# Recognition of a LytR/AlgR family response regulator by a nanobody

The target was a DNA-binding LytR/AlgR family response regulator from an unclassified Paenibacillus, possibly a single domain of it: MGESERIVFPVLRKDGHSFSVDYVALEDIEFFEFIDNRVWAFTPNGKFQMLHTITDYAHLDGFAQTDRPFVVNQSRVVAFDPTWSQVLFKNKSRANVSGNLAKMLRSWLNHLPKV

The starting binder was a 126-residue nanobody: QVQLVESGGGSVQAGGSLRLSCAASGNFLGVFWRGWFRQAPGKEREGVAALNAVDGTTYYADSVKGRFTVSLDNAKNTVYLQMNSLKPEDTALYYCAASKGLDLDDPLSPSEYVYWGQGTQVTVSA

Predicted starting complex, target first:
């Protein structure tokens, strides 16, 4: 939790046809997703384009890669959907868990509520 | 946070064997790589062996191929290095290391690894 030091990222937020600079706290990020050569951070308040690679974000404490394009914040996952192999967040967003990684993550996934 | 604790180091005569252990504890979710590294006095830290826990693929430095074997016990979250036919040049401080994520560019490069143990000394006398 780092009360004396909070990790934030400067990000661009699209506001209609213009951009503003915003900041996203690490603890607010639900997951990162790589889409079309860009990494996005998904939060309850929207998504933001990031400057680093999915591999870089996989190194963050409390985050785990669940699929090649997905790195999830463990503390924000609220459920697992075994039919679609996805973890779910409070805002109903979803991130995929590949079959190979589901085996590696089984202990964690088994302790999550199921939908 | 992952904590790594090595054990099994010691002194042995050339030709002997040792088995190193590295127990991991803490939040190791998403930690898919385990590696063994060593550093002799006055030398750079070098990769010895690595294992991808997802598919079981192993990597070895040329200097240890055929003599050393890396393995993982998933139930104990413990990686092992079986060292056979030890030589005086194997004398070093041995570190285990771990890294998160699916892919490493060079599994034997120390720069790929995020978590490190404090090391266990291996001494091989002639």
């Amino acid at each position: 939790m780092g009360e004396s030091e909070r990790i934030v990222f400067p990000v661009l937020r699209k506001d209609g046809h213009s951009f503003s600079v915003d900041y996203v706290a690490l603890e607010d990020i639900e997951f990162f997703e790589f889409i079309d050569n860009r990494v996005w951070a998904f939060t309850p308040n929207g998504k933001f384009q990031m400057l680093h690679t999915i591999t870089d974000y996989a190194h963050l404490d409390g985050f785990a890669q669940t699929d090649r394009p997905f790195v999830v914040n463990q503390s924000r996952v609220v459920a697992f959907d075994p039919t679609w192999s996805q973890v779910l967040f409070k805002n109903k967003s979803r991130a995929n868990v590949s079959g190979n990684l589901a085996k590696m993550l089984r202990s964690w996934l088994n302790h999550l509520p199921k939908v | 946070q992952v904590q790594l604790v090595e054990s099994g180091g010691g002194s042995v005569q050339a030709g002997g064997s040792l088995r190193l252990s590295c127990a991991a504890s803490g939040n190791f979710l998403g930690v898919f790589w385990r590696g063994w590294f060593r550093q002799a006095p006055g030398k750079e830290r070098e990769g010895v062996a690595a294992l991808n826990a997802v598919d079981g693929t192993t990597y070895y430095a040329d200097s240890v191929k055929g003599r050393f074997t890396v393995s993982l016990d998933n139930a104990k979250n413990t990686v092992y290095l079986q060292m056979n036919s030890l030589k005086p040049e194997d004398t070093a401080l041995y570190y285990c290391a771990a890294s998160k994520g699916l892919d490493l560019d060079d599994p034997l490069s120390p720069s790929e690894y995020v978590y490190w143990g404090q090391g266990t000394q291996v001494t091989v006398s002639a």

The site combined a polar region around target His59, Asp61, Gln65 and Arg68 with a hydrophobic helical surface formed by Leu101, Met104, Leu105 and Trp108. The nanobody's CDR3 lay mainly against the former, and CDR1 and CDR2 against the latter. Numbering is sequential along each chain and follows no antibody scheme. All structures were predicted, and the binding outcomes were computed from them rather than measured.

1. Gly101Ile and Val114Gln were combined in CDR3, where Gly101 had grazed target Ala58 and Gln65, and Val114 had rested on His59. The pair was expected to reduce affinity greatly. No reliable complex emerged. Crowding by the branched isoleucine was a possible cause, although neither substitution was tested alone.

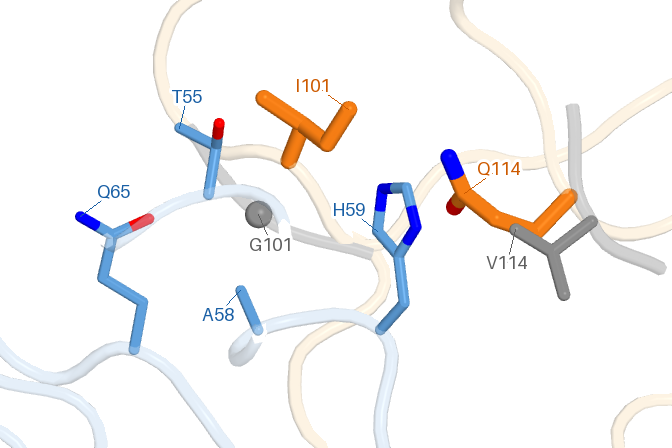
Gly101Ile and Val114Gln are shown with old side chains in gray, new ones in orange, and target Thr55, Ala58, His59 and Gln65 in blue. Each close-up shows one of several predicted models, with close polar atoms joined by dashes; the text counts only contacts that most of the models share.

2. Leu29Met replaced a CDR1 leucine nestled among target Ala64, Gln74, Leu105 and Trp108, while Val54Trp replaced a CDR2 valine lying against Leu101 and Met104. Predicted affinity fell sharply, and the binder could not be placed with confidence. Both new residues were hydrophobic, suggesting that shape or size mattered at one or both positions.

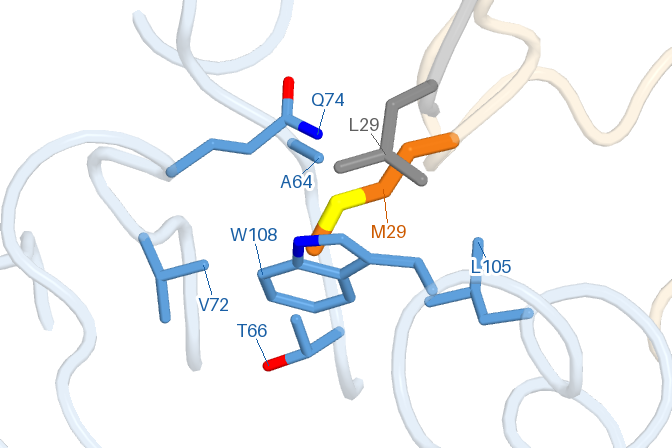
Leu29Met is shown among target Ala64, Gln74, Leu105 and Trp108.

3. Gly101Ser added a small polar side chain where the glycine had skimmed target Ala58 and Gln65. It was expected to enhance affinity, and the variant became the best design so far. The serine only brushed target Thr55, His59 and Gln65, but binder Tyr115 gained packing against His59 and a hydrogen bond to its backbone, and the backbone of binder Gln1 bonded to Asp61. Contacts from binder Phe32 to Leu105 and from binder Lys100 to Leu60 were lost. The benefit was probably indirect, perhaps a steadying of the loop.

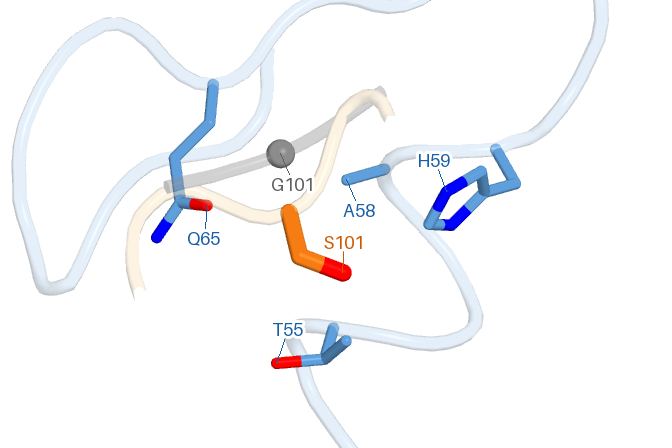
Gly101Ser is shown beside target Thr55, Ala58, His59 and Gln65.

4. With Ser101 carried forward, Val54Tyr and Val114His replaced valines that touched target Leu101 and His59, respectively. Together they were expected to reduce affinity. The tyrosine hydrogen-bonded to target Asn100 and lay against Leu101 and Met104, and the histidine bonded to His59. However, binder Ala53 left Met104, and binder Ser99 lost a hydrogen bond to His59. The larger rings may have gained contacts at the expense of existing ones.

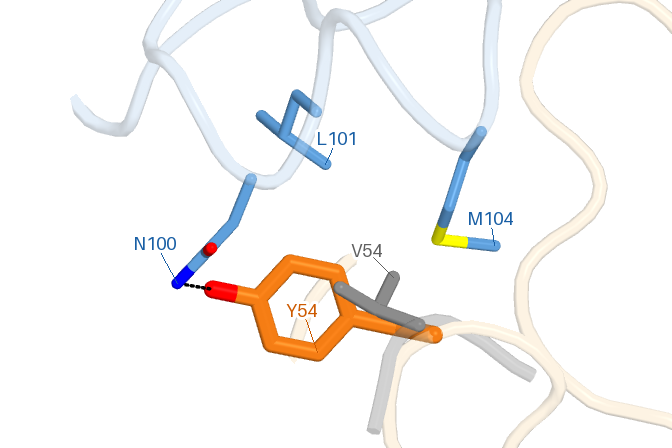
Val54Tyr is shown with target Asn100, Leu101 and Met104.

5. Val114Asn put an amide in place of the valine resting on target His59. Predicted affinity was essentially unchanged, and valine was retained. The asparagine kept the packing and added a hydrogen bond to His59, but binder Ser99, Lys100 and Tyr115 each gave up a contact with that histidine. Gains and losses apparently cancelled.

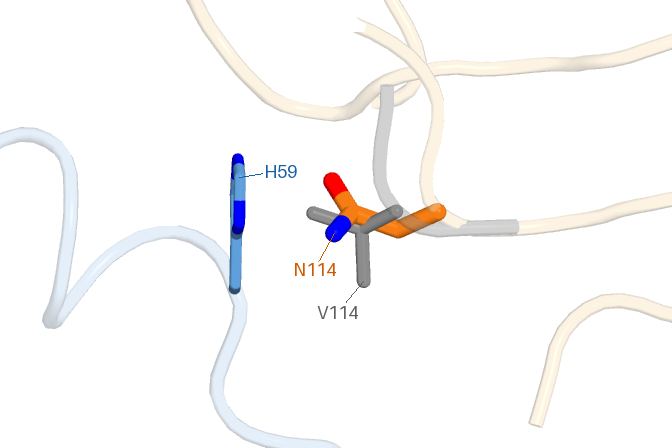
Val114Asn is shown next to target His59.

6. Ser101Gln lengthened a side chain that had lightly touched target Thr55, His59 and Gln65. A reduction in affinity was expected, even though the glutamine packed against Thr55 and His59 and binder Lys100 regained its bond to the Leu60 backbone. The contacts did not explain the result, though confining a long polar side chain may have carried a cost.

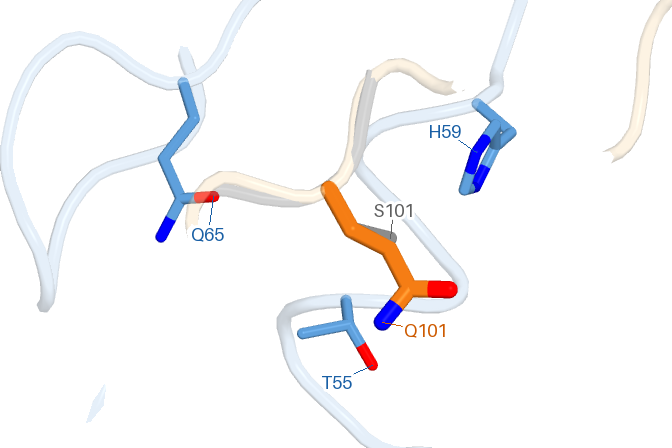
Ser101Gln is shown with target Thr55, His59 and Gln65.

7. Lys100Tyr replaced a CDR3 lysine that lay along target Ala58 and His59, bonded through its own backbone to His59, and donated a hydrogen bond to the backbone of Phe63. The substitution was expected to reduce affinity severely, and no dependable binding mode was found. A rigid ring probably could not mimic a flexible chain presenting an amino group to a backbone carbonyl.

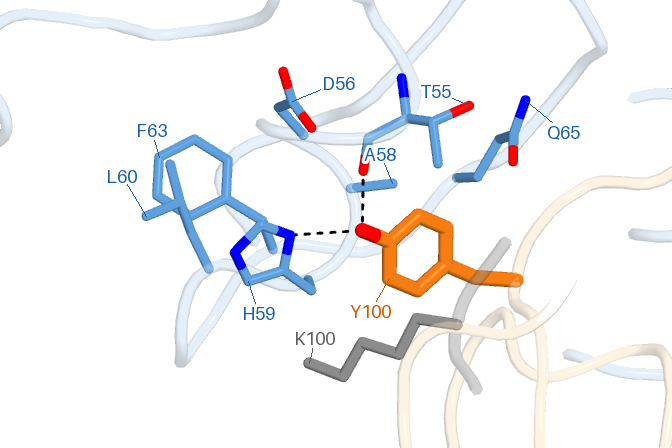
Lys100Tyr is shown near target Ala58, His59, Leu60 and Phe63.

8. Asn27Ala removed a CDR1 amide bonded to target Gln74. Alongside it, Leu102Phe enlarged a CDR3 leucine that sat against target Gln65, Arg68 and Leu101, with its backbone bonded to Gln65. Modelled affinity dropped steeply, with no convincing complex. The lost bond, the added bulk or both could have been responsible.

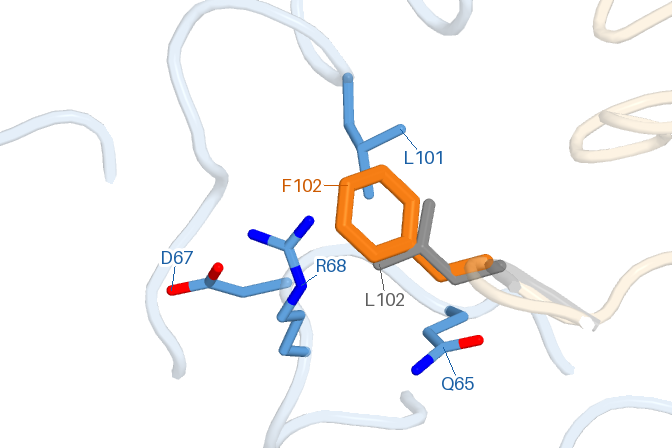
Leu102Phe is shown with target Gln65, Asp67, Arg68 and Leu101.

9. Leu102Asp placed a carboxylate where the same leucine met target Gln65, Arg68 and Leu101. A large loss of affinity was predicted, and the binder's position became uncertain. Despite the nearby arginine, a short charged group seemed a poor exchange for nonpolar packing, perhaps because it is costly to strip of water.

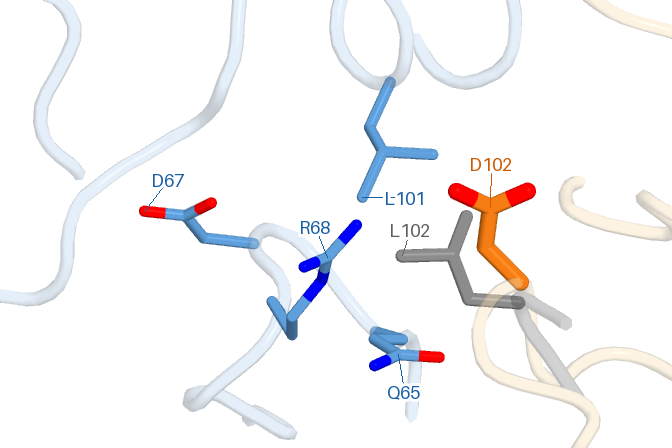
Leu102Asp is shown beside target Gln65, Asp67, Arg68 and Leu101.

10. Leu29Asn introduced a polar residue where leucine had contacted target Leu105 and Trp108, and Lys100Leu removed the amino group bonded to the Phe63 backbone. This variant was expected to reduce affinity greatly and gave no trustworthy arrangement of the chains. Each substitution plausibly mismatched its surroundings, but their effects could not be separated here.

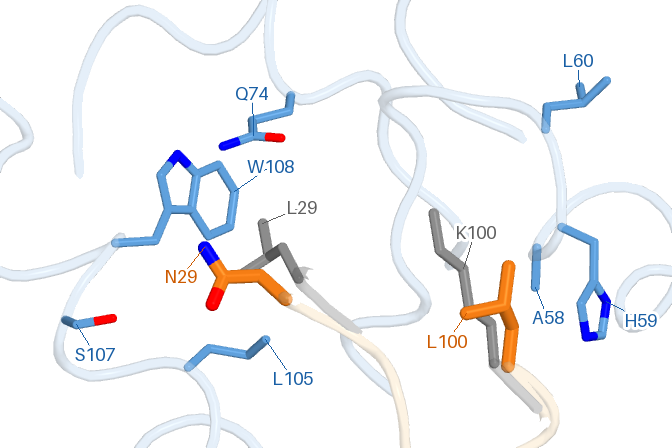
Leu29Asn and Lys100Leu are shown with the variant overlaid on the earlier design's pose, near target His59, Leu60, Leu105 and Trp108.

11. Lys100Leu alone replaced the lysine that engaged target Ala58, His59 and Phe63. Predicted affinity again fell far below that of the best design so far, with no reliable complex. Since neither leucine nor tyrosine could stand in, the lysine's reach and amino group appeared to matter beyond simple packing.

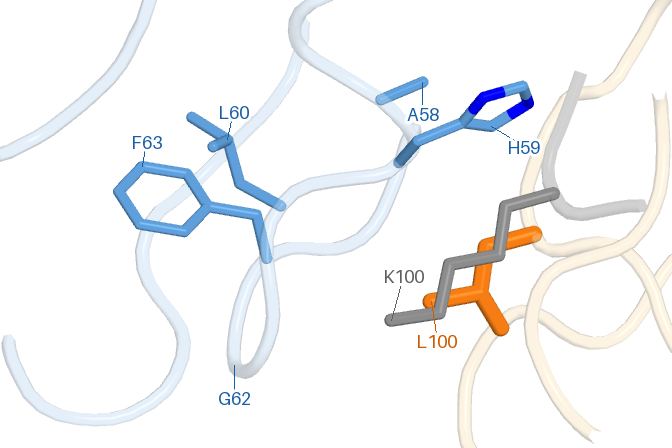
Lys100Leu is shown with target Ala58, His59, Leu60, Gly62 and Phe63.

12. Gly30Arg installed a long, charged side chain at a CDR1 glycine in glancing contact with target Ala64 and Leu105. It was expected to reduce affinity sharply, and no well-defined complex resulted. There may have been too little room beside this nonpolar surface, or the loop may have needed glycine's flexibility.

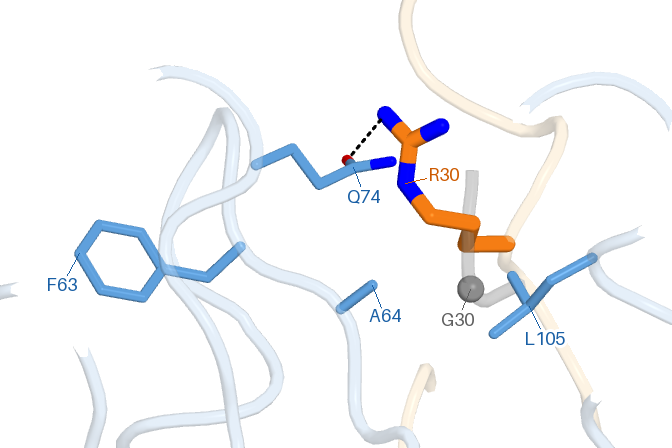
Gly30Arg is shown near target Phe63, Ala64, Gln74 and Leu105.

13. Phe32Val shrank a CDR1 residue that leaned on target Leu101 and Met104. The substitution was expected to enhance affinity and was carried forward. The valine kept only the Met104 contact, and binder Val54 also left Leu101. Meanwhile, binder Asn27 traded its bond to Gln74 for a hydrogen bond and packing with target Asp61. The smaller residue may have let CDR1 settle more favorably.

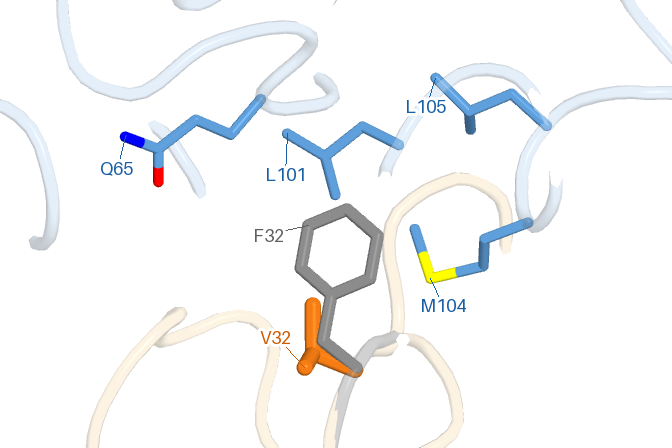
Phe32Val is shown with target Gln65, Leu101, Met104 and Leu105.

14. Val31Ile enlarged a CDR1 residue that scarcely reached target Met104, and Tyr115Phe altered the CDR3 tyrosine that lay against His59 and bonded to its backbone. Enhanced affinity was predicted, making this the best design so far. The isoleucine remained marginal, while the phenylalanine kept the packing without the hydrogen bond. The contacts offered no clear explanation, and neither substitution could be credited alone.

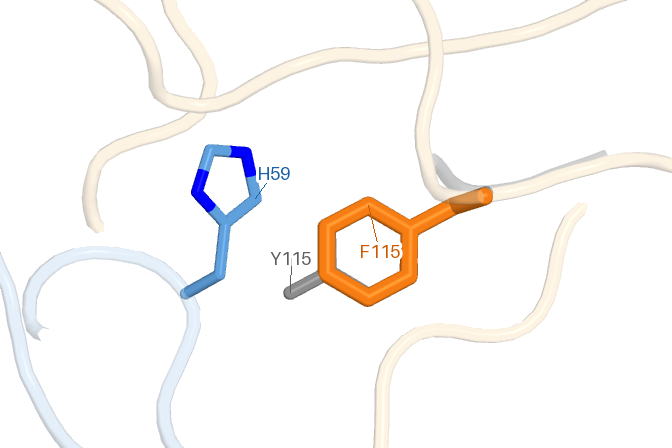
Tyr115Phe is shown against target His59.

15. Asp103Gln neutralized the CDR3 partner in a salt bridge with target Arg68. Affinity was expected to stay about the same, and aspartate was kept. The glutamine made no persistent target contact, so the bridge probably contributed little overall, as is common for ion pairs that compete with water.

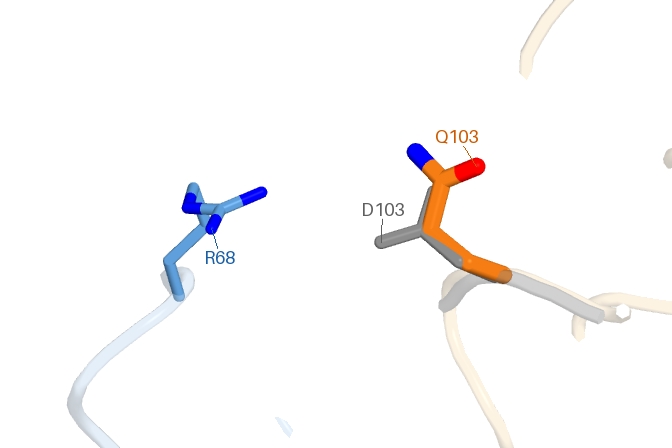
Asp103Gln is shown with target Arg68.

16. Leu102Phe, this time alone, replaced the leucine seated against target Gln65, Arg68 and Leu101. It was expected to reduce affinity greatly. The ring still met Arg68 and Leu101 but lost Gln65. Binder Val54 regained Leu101, while binder Asn27 lost contact with target Gly62. Taken with the aspartate variant, this suggested a need for leucine's shape as well as its hydrophobicity.

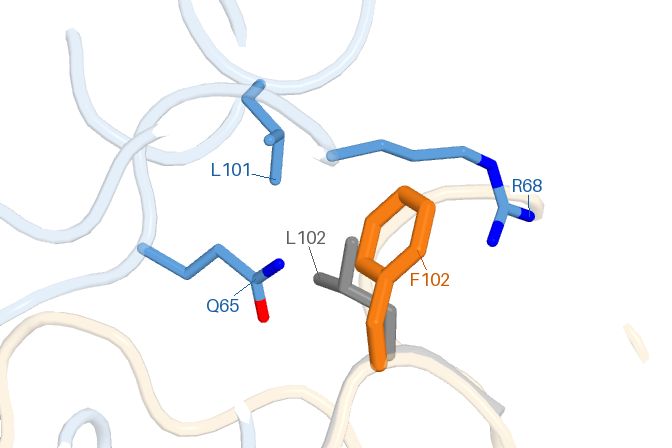
Leu102Phe is shown among target Gln65, Arg68 and Leu101.

17. Phe115Ser removed the ring lying against target His59. Predicted affinity declined. The serine found no lasting partner on the target, binder Gln1 lost its packing with Asp61, and binder Lys100 lost a bond to the Leu60 backbone. The ring probably both covered His59 and supported neighboring contacts.

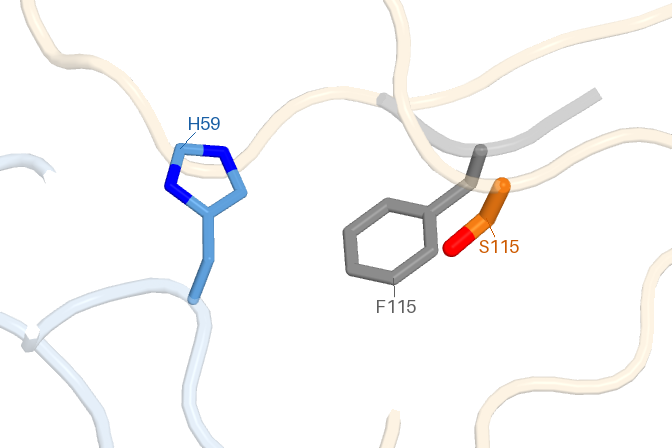
Phe115Ser is shown beside target His59.

The best design overall was variant 14, which carried Val31Ile, Phe32Val, Gly101Ser and Tyr115Phe. Its interface was confidently modelled, and its predicted affinity was far above that of the starting nanobody. Its sequence was: QVQLVESGGGSVQAGGSLRLSCAASGNFLGIVWRGWFRQAPGKEREGVAALNAVDGTTYYADSVKGRFTVSLDNAKNTVYLQMNSLKPEDTALYYCAASKSLDLDDPLSPSEYVFWGQGTQVTVSA

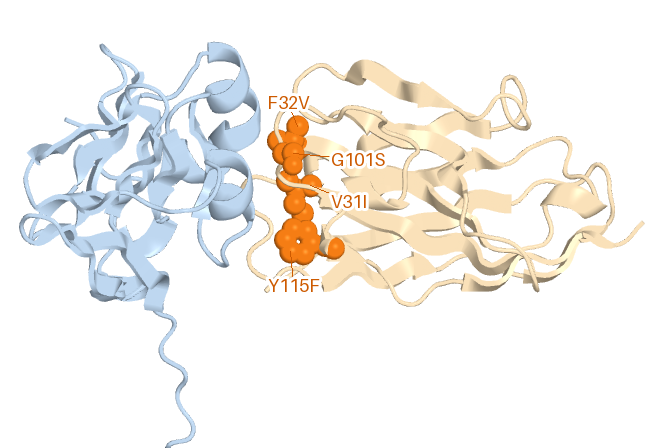
The final complex is shown with the target in pale blue, the binder in pale orange, and side chains that differ from the start as orange spheres.

For this target, the predictions favored a binder anchored by CDR3, with Lys100 reaching the backbone of target Leu60 and Phe63, and Leu102 fitted against Gln65, Arg68 and Leu101. Around target His59, they favored a small serine at binder position 101 and an aromatic ring at 115, accompanied by Ser99 and Val114. In CDR1, valine was preferred to phenylalanine at 32, against target Met104. Binder Asn27 met target Asp61, and binder Leu29 covered Leu105 and Trp108, although neither position was varied alone.

The predictions disfavored tyrosine or leucine at binder position 100, aspartate or phenylalanine at 102, arginine at 30, glutamine at 101 and serine at 115. They were largely indifferent to an added hydrogen bond at 114 and to the salt bridge at 103, suggesting that side-chain fit counted for more than extra polar contacts.